Q: The target is a DUF2147 domain-containing protein from Alphaproteobacteria.

Target sequence: MVRTLLVSAALAFGAAGAAHAAEPIVGNWKTASGATAEIAPCGGAFCVTLKTGKHAGKRIGNLAGTAGSYSGEITDPESDKTYSGSGSVDGNSLKMKGCVLKVLCKSQTWTRL

Starting minibinder: SPNFSLDVDENGNYSLERGGVETPITRQEAKQYLRDIIEYEPLNDYERSVYEKALRALEELDQ

Predicted complex (target, then binder):
Amino acid sequence: MVRTLLVSAALAFGAAGAAHAAEPIVGNWKTASGATAEIAPCGGAFCVTLKTGKHAGKRIGNLAGTAGSYSGEITDPESDKTYSGSGSVDGNSLKMKGCVLKVLCKSQTWTRL
Amino acid sequence: SPNFSLDVDENGNYSLERGGVETPITRQEAKQYLRDIIEYEPLNDYERSVYEKALRALEELDQ
Repeated sequence: MVRTLLVSAALAFGAAGAAHAAEPIVGNWKTASGATAEIAPCGGAFCVTLKTGKHAGKRIGNLAGTAGSYSGEITDPESDKTYSGSGSVDGNSLKMKGCVLKVLCKSQTWTRL
Repeated sequence: SPNFSLDVDENGNYSLERGGVETPITRQEAKQYLRDIIEYEPLNDYERSVYEKALRALEELDQ
């Protein structure tokens, strides 16, 4: 009579780090104007492209960063003026921020689609 | 680079961002924050010019 002790130590450790290709900024976002913006990897950064609305097809941003915190440049599609930009992801919300005079900033909250 | 920003959202709400903390303020408080920096902080010429231009921009919204 043989009794095998099965010690099932199923320690499934998920990977501790987020995959870089799945950065939380990546995806489709609804802008403050109601347009769809796509954020996708591009050459080591994240490119922001409008997909709907008056300026559909226009790239309006280039941001770099990781783990929900990103910085770079944002372009106002109406004026073509480029600002110092940043993005901060908190779950399904993205705070997009563009600054002039270093200290005067405008922000919008975008929602994940 | 400055260690703060004065932010306005799409609804016209102002905030002060400093040290990663966002504090709601009014536009009048944003102007006062800049006035206090301009008056009391040791600024170089570039910093002074930037903050004076920023204050003027906010003051013009009140005219």

A: Every structure and binding outcome here is computed, and none has been measured.

Q: How does the binder fare with D9R in strand 1 and E22Y in strand 3?

A: It comes out behind in the prediction. R9 only grazes target S107, as D9 does, but Y22 gives up E22's salt bridge to target K95. Removing negative charge near the target's lysines is a plausible cost. The start remains the working design.

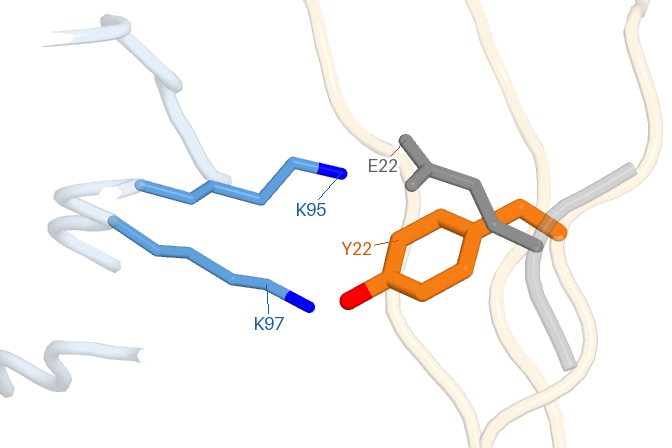
E22Y near target K95 and K97, with the old side chain gray, the new one orange and target residues blue. In every panel, a dashed line is a polar contact in that particular model; only those that persist from model to model count as bonds in the text.

Q: What about the loop substitutions F4L and E10M?

A: The calculation disfavors them. L4 loses most of F4's packing against target V103. M10 still rests on target A32 and Q108 and keeps its backbone bond to S107, but methionine cannot reproduce glutamate's hydrogen bond to the T109 backbone. Either loss could matter.

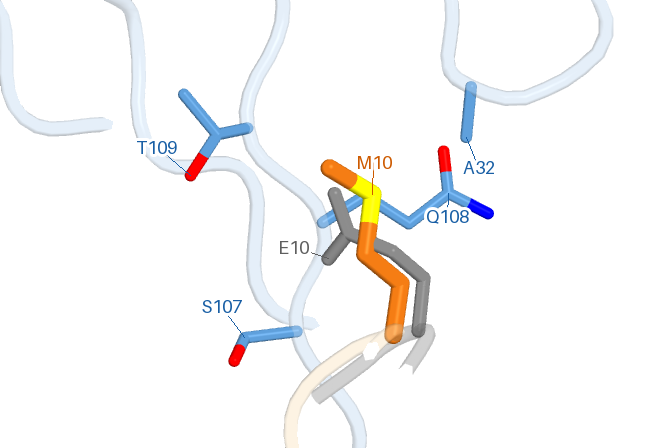
E10M with target A32, S107, Q108 and T109.

Q: And L6E, in strand 1, with E10N?

A: This mutant is expected to be a much weaker binder. L6 pairs its backbone with target V103 and C105 and packs on L104, a greasy spot ill suited to a charge. The binder docks differently, with E6 against target E78 and N10 making no steady contact.

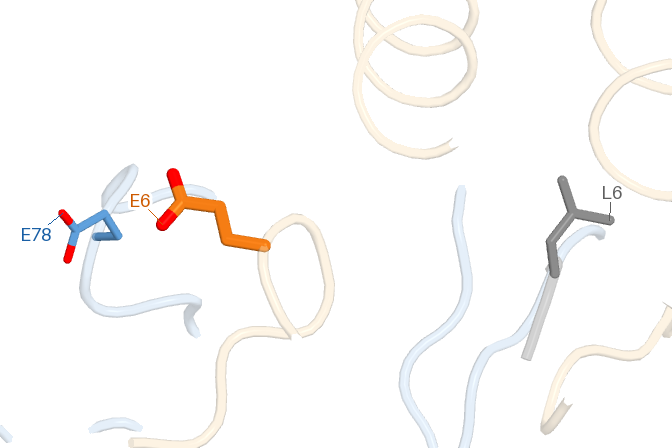
L6E and target E78, with the old binder laid onto the new pose.

Q: What happens with D7L, D9H and E22V?

A: They are predicted to diminish binding sharply. L7 packs on target K97 and C105, where D7 barely reaches, and H9 hydrogen bonds to S107. However, the pose shifts and V22 has no salt bridge to target K95, which may outweigh those gains.

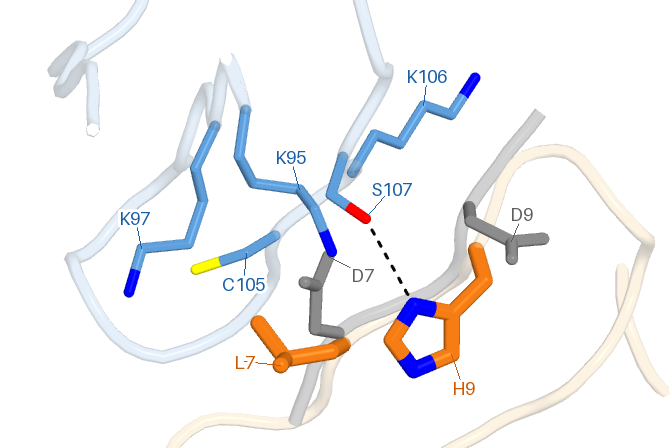
D7L and D9H with target K95, K97, C105 and S107.

Q: Where do F4M, S5G and V8D leave the binder?

A: Behind the working design in the prediction. The binder settles elsewhere, losing F4's packing on target V103, S5's hydrogen bond to K97 and V8's backbone pairing with C105 and S107. Glycine and aspartate are poor strand formers, so strand 1 may be less able to pair.

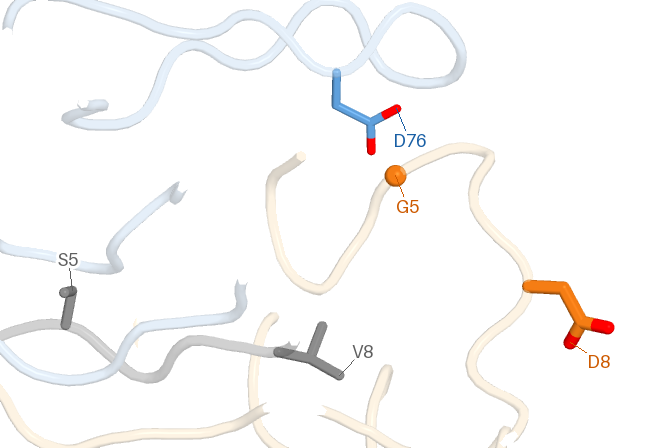
V8D and S5G with target D76, the old binder laid onto the new pose.

Q: How about P2D and L6W, with A57S in helix 2?

A: The calculation strongly disfavors this mutant. In a different pose, D2 leaves P2's place on target K102 and V103, W6 trades L6's strand pairing for packing on K106, and S57 hydrogen bonds to K81. Tryptophan may fit the original site poorly, though it is not tested alone.

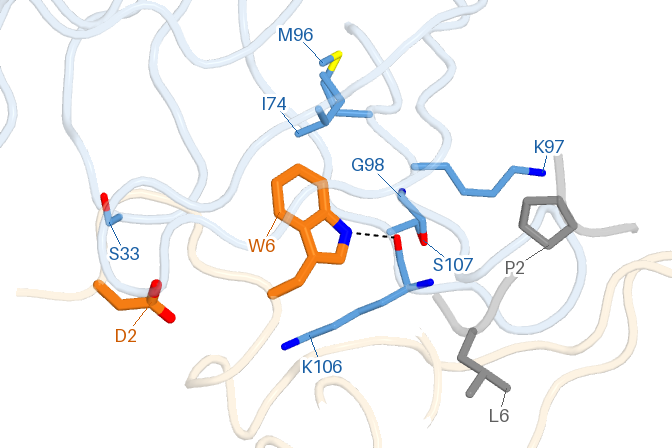
L6W and P2D with target residues including S33 and K106, the old binder laid onto the new pose.

Q: What do L6K and E10D do alongside E17Q in strand 2?

A: They are expected to hurt. Neither K6 nor D10 holds a steady contact. Uncharged Q17 swaps the salt bridge to target K97 for a hydrogen bond and pairs with V103, so a different binder strand now meets the target's edge.

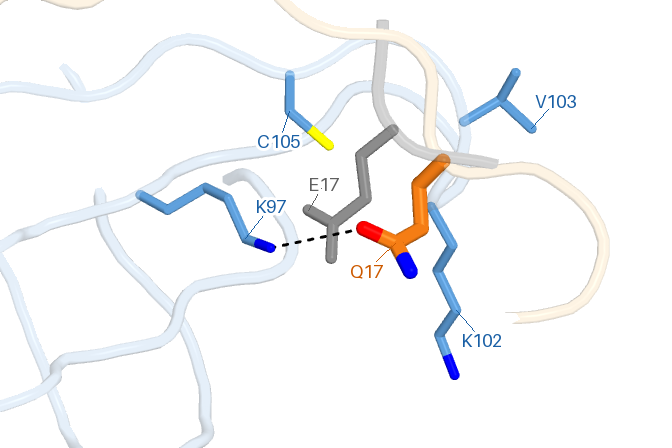
E17Q with target K97, K102, V103 and C105, the old binder laid onto the new pose.

Q: Suppose the substitutions are E10K and E17A?

A: A weaker binder is expected. K10 loses E10's hold on target A32, S107, Q108 and T109, while A17 cannot form a salt bridge with K97. Both make the binder less negative, which probably suits this lysine-rich surface poorly.

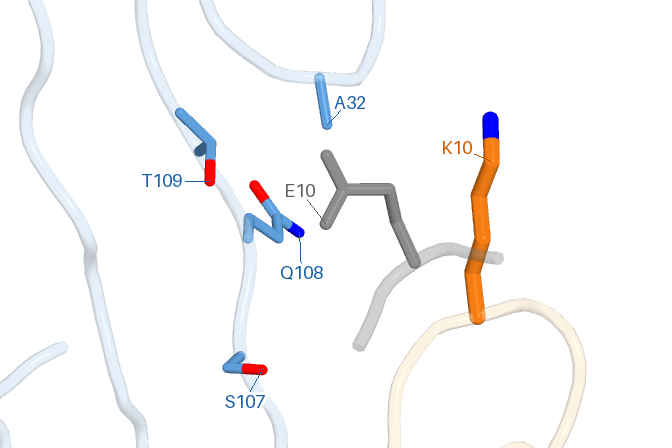
E10K with target A32, S107, Q108 and T109.

Q: What about D7F with S15Y in strand 2?

A: This mutant comes out ahead in the prediction and becomes the working design. F7 lies across target K97, C105 and S107, its ring suiting the cysteine and the lysine's hydrocarbon stem. Y15 reaches S107 with a hydrogen bond, where serine has no steady contact. Binder E22 also gains a salt bridge to target K97, although F4 loosens from V103. The credit cannot be split between the substitutions.

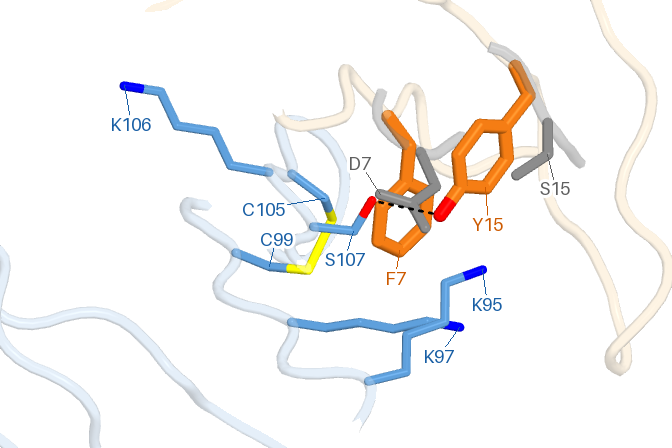
D7F and S15Y with target K95, K97, C105 and S107.

Q: On that background, what do A30F and D36E in helix 1 do?

A: Predicted binding is about the same, so neither is kept. F30 adds packing on target L104, while position 36 has no steady contact either way. An extra hydrophobic contact does not guarantee a gain.

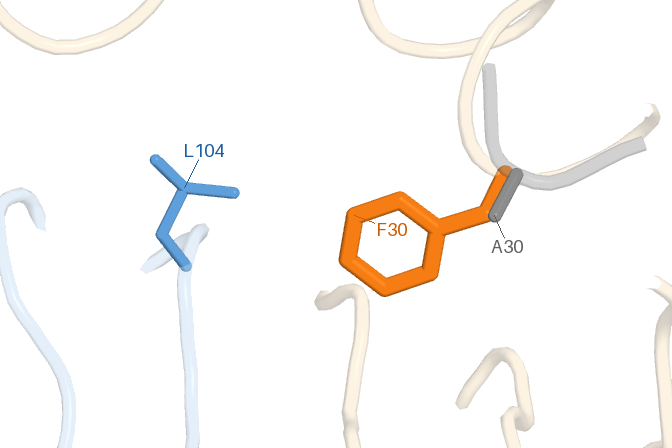
A30F beside target L104.

Q: And F4L combined with D9R?

A: The pair is expected to hurt badly. No reliable pose emerges, so the new contacts are unknown. F4 and D9 only brush target V103 and S107, too little to explain the drop.

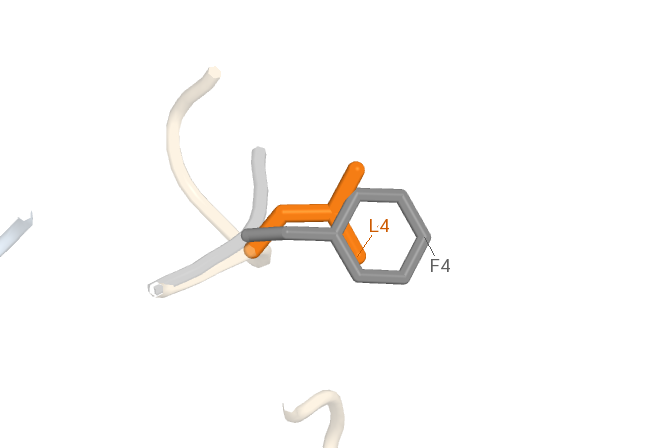
F4L, with the mutant laid onto the earlier design's pose.

Q: How does L6F fare with A54W in helix 2?

A: It falls far behind in the prediction. F6 keeps the backbone bonds to target V103 and C105, and W54 packs on L104, C105 and K106, where alanine just touches L104. These contacts do not explain the loss, though two larger side chains might crowd the binder's core.

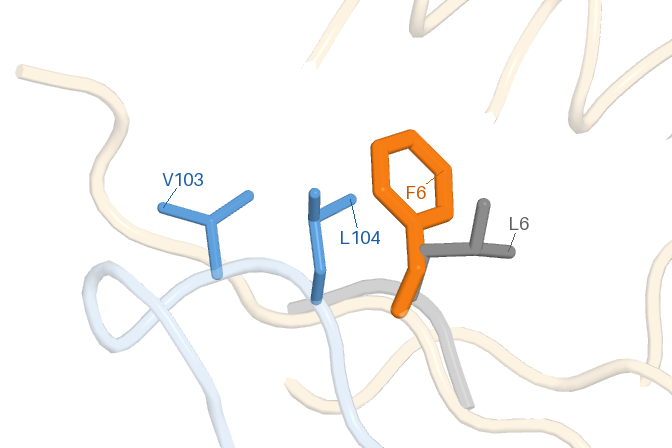
L6F with target V103 and L104.

Q: What about F4V and D9Y?

A: A much weaker binder is expected, with no trustworthy pose. The light original contacts with target V103 and S107 again offer little explanation. F4 or D9 may help shape the binder itself.

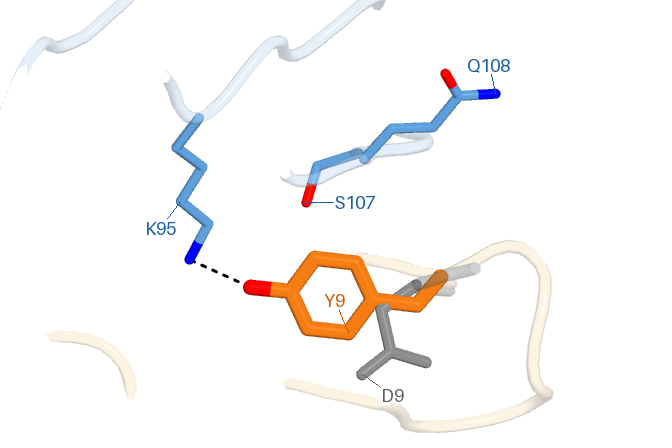
D9Y with target K95, S107 and Q108.

Q: What follows from the loop substitution N3D together with F7D?

A: The calculation disfavors them by a wide margin. Position 3 has no steady contact before or after. D7 forms a salt bridge with target K97 but loses F7's packing on C105 and S107. The pose shifts, and binder Y15 and E22 lose their bonds to target S107 and K97. This suggests the ring offers more than a charge here, though N3D may contribute.

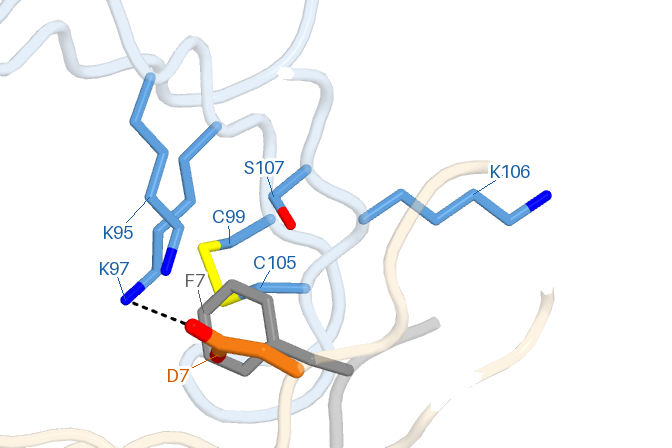
F7D with target K95, K97, C105 and S107.

Q: And D9Q with Y46F in helix 2?

A: They are predicted to diminish binding greatly. Q9 skims target S107 as D9 does, and F46 keeps a faint touch on L101 while losing one on V100. Such small contact changes leave the result unexplained.

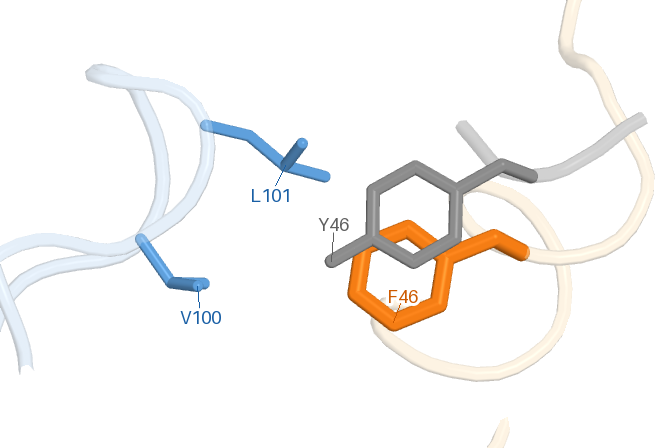
Y46F with target V100 and L101.

Q: What about L6A, plus E47D and Y51H in helix 2?

A: This mutant comes out far behind in the prediction, and its placement is uncertain. In the working design, L6 pairs with the target strand, E47 packs on target L101, and Y51 covers L101, V103 and L104. Smaller side chains would probably cover that hydrophobic patch less well.

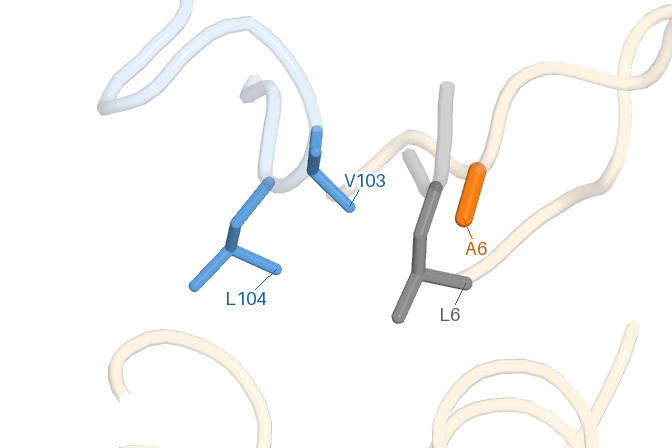
L6A with target V103 and L104.

Q: How do P2K and Y15K fare?

A: They are expected to hurt severely, and no dependable pose results. The substitutions remove the proline that packs on target V103 and the tyrosine that bonds to S107. Repulsion from target lysines such as K95 and K97 is one possible cause.

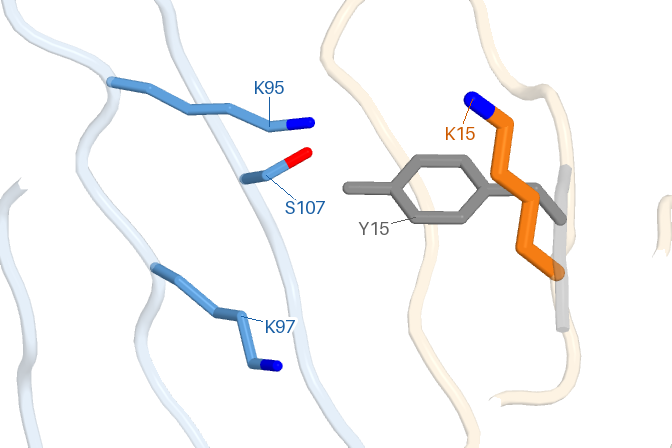
Y15K with target K95, K97 and S107.

Q: What about L16I in strand 2, with Q32E and L34I in helix 1?

A: They are predicted to boost binding, and all three enter the working design. I34 packs on target L104, which L34 barely reaches, while binder S5 loses its packing on V103. Positions 16 and 32 make no steady target contact before or after. Isoleucine's strand preference at 16 or the added negative charge at 32 could also help, but no substitution is isolated.

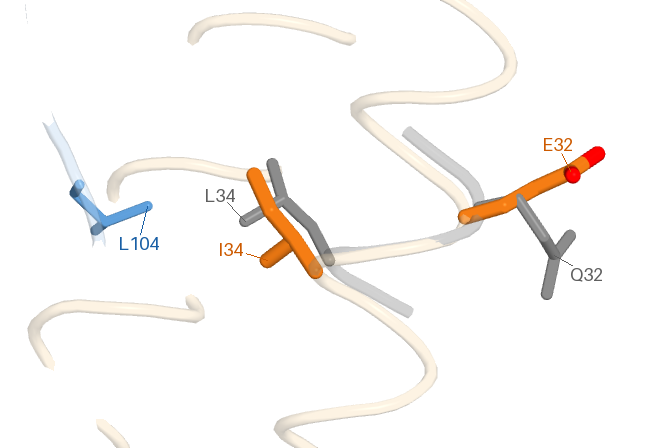
L34I and Q32E with target L104.

Q: And F4N, L6Y and E10A?

A: The calculation heavily disfavors them. The binder moves to another pose, with N4 near target L50, H55 and P77, and Y6 packing on residues including I74, M96 and K106. L6's pairing with target V103 and C105 is gone, as is E10's grip around S107 to T109. Tyrosine's new contacts apparently do not compensate.

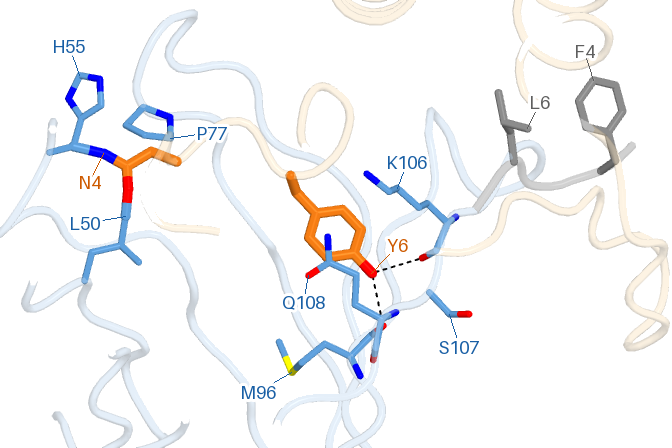
L6Y and F4N with target L50, H55, P77, M96 and K106, the old binder laid onto the new pose.

Q: Which design is best overall?

A: The one carrying D7F, S15Y, L16I, Q32E and L34I. It is expected to be a much stronger binder than the start, and its interface is predicted with confidence.

Final sequence: SPNFSLFVDENGNYYIERGGVETPITRQEAKEYIRDIIEYEPLNDYERSVYEKALRALEELDQ

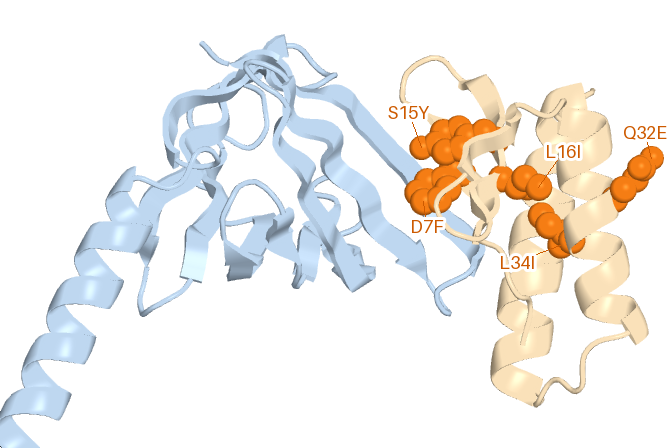
The final complex, with the target pale blue, the binder pale orange and side chains that differ from the start as orange spheres.

Q: What does this target want from a binder?

A: The predictions favor a strand that pairs backbone to backbone with target V103, C105 and S107, using binder L6 and V8. Glutamate at binder position 10 extends that hold to target T109. Beside the strand, they favor an aromatic ring at 7 over target K97 and C105, a tyrosine at 15 bonding to K95 and S107, and glutamates at 17 and 22 for those two lysines. The target's hydrophobic L101, V103 and L104 are covered by nonpolar surface from binder P2, I34, V50, Y51, A54 and the stem of E47.

The calculation disfavors mutants that add positive charge, remove those glutamates, shrink the side chains on the hydrophobic patch, or put glycine at 5 and aspartate at 8. Every mutant replacing binder F4, L6, D9 or E10 also falls behind in the prediction, even though F4 and D9 hardly touch the target in the final design. Because substitutions always come in groups, these preferences for single positions remain inferences.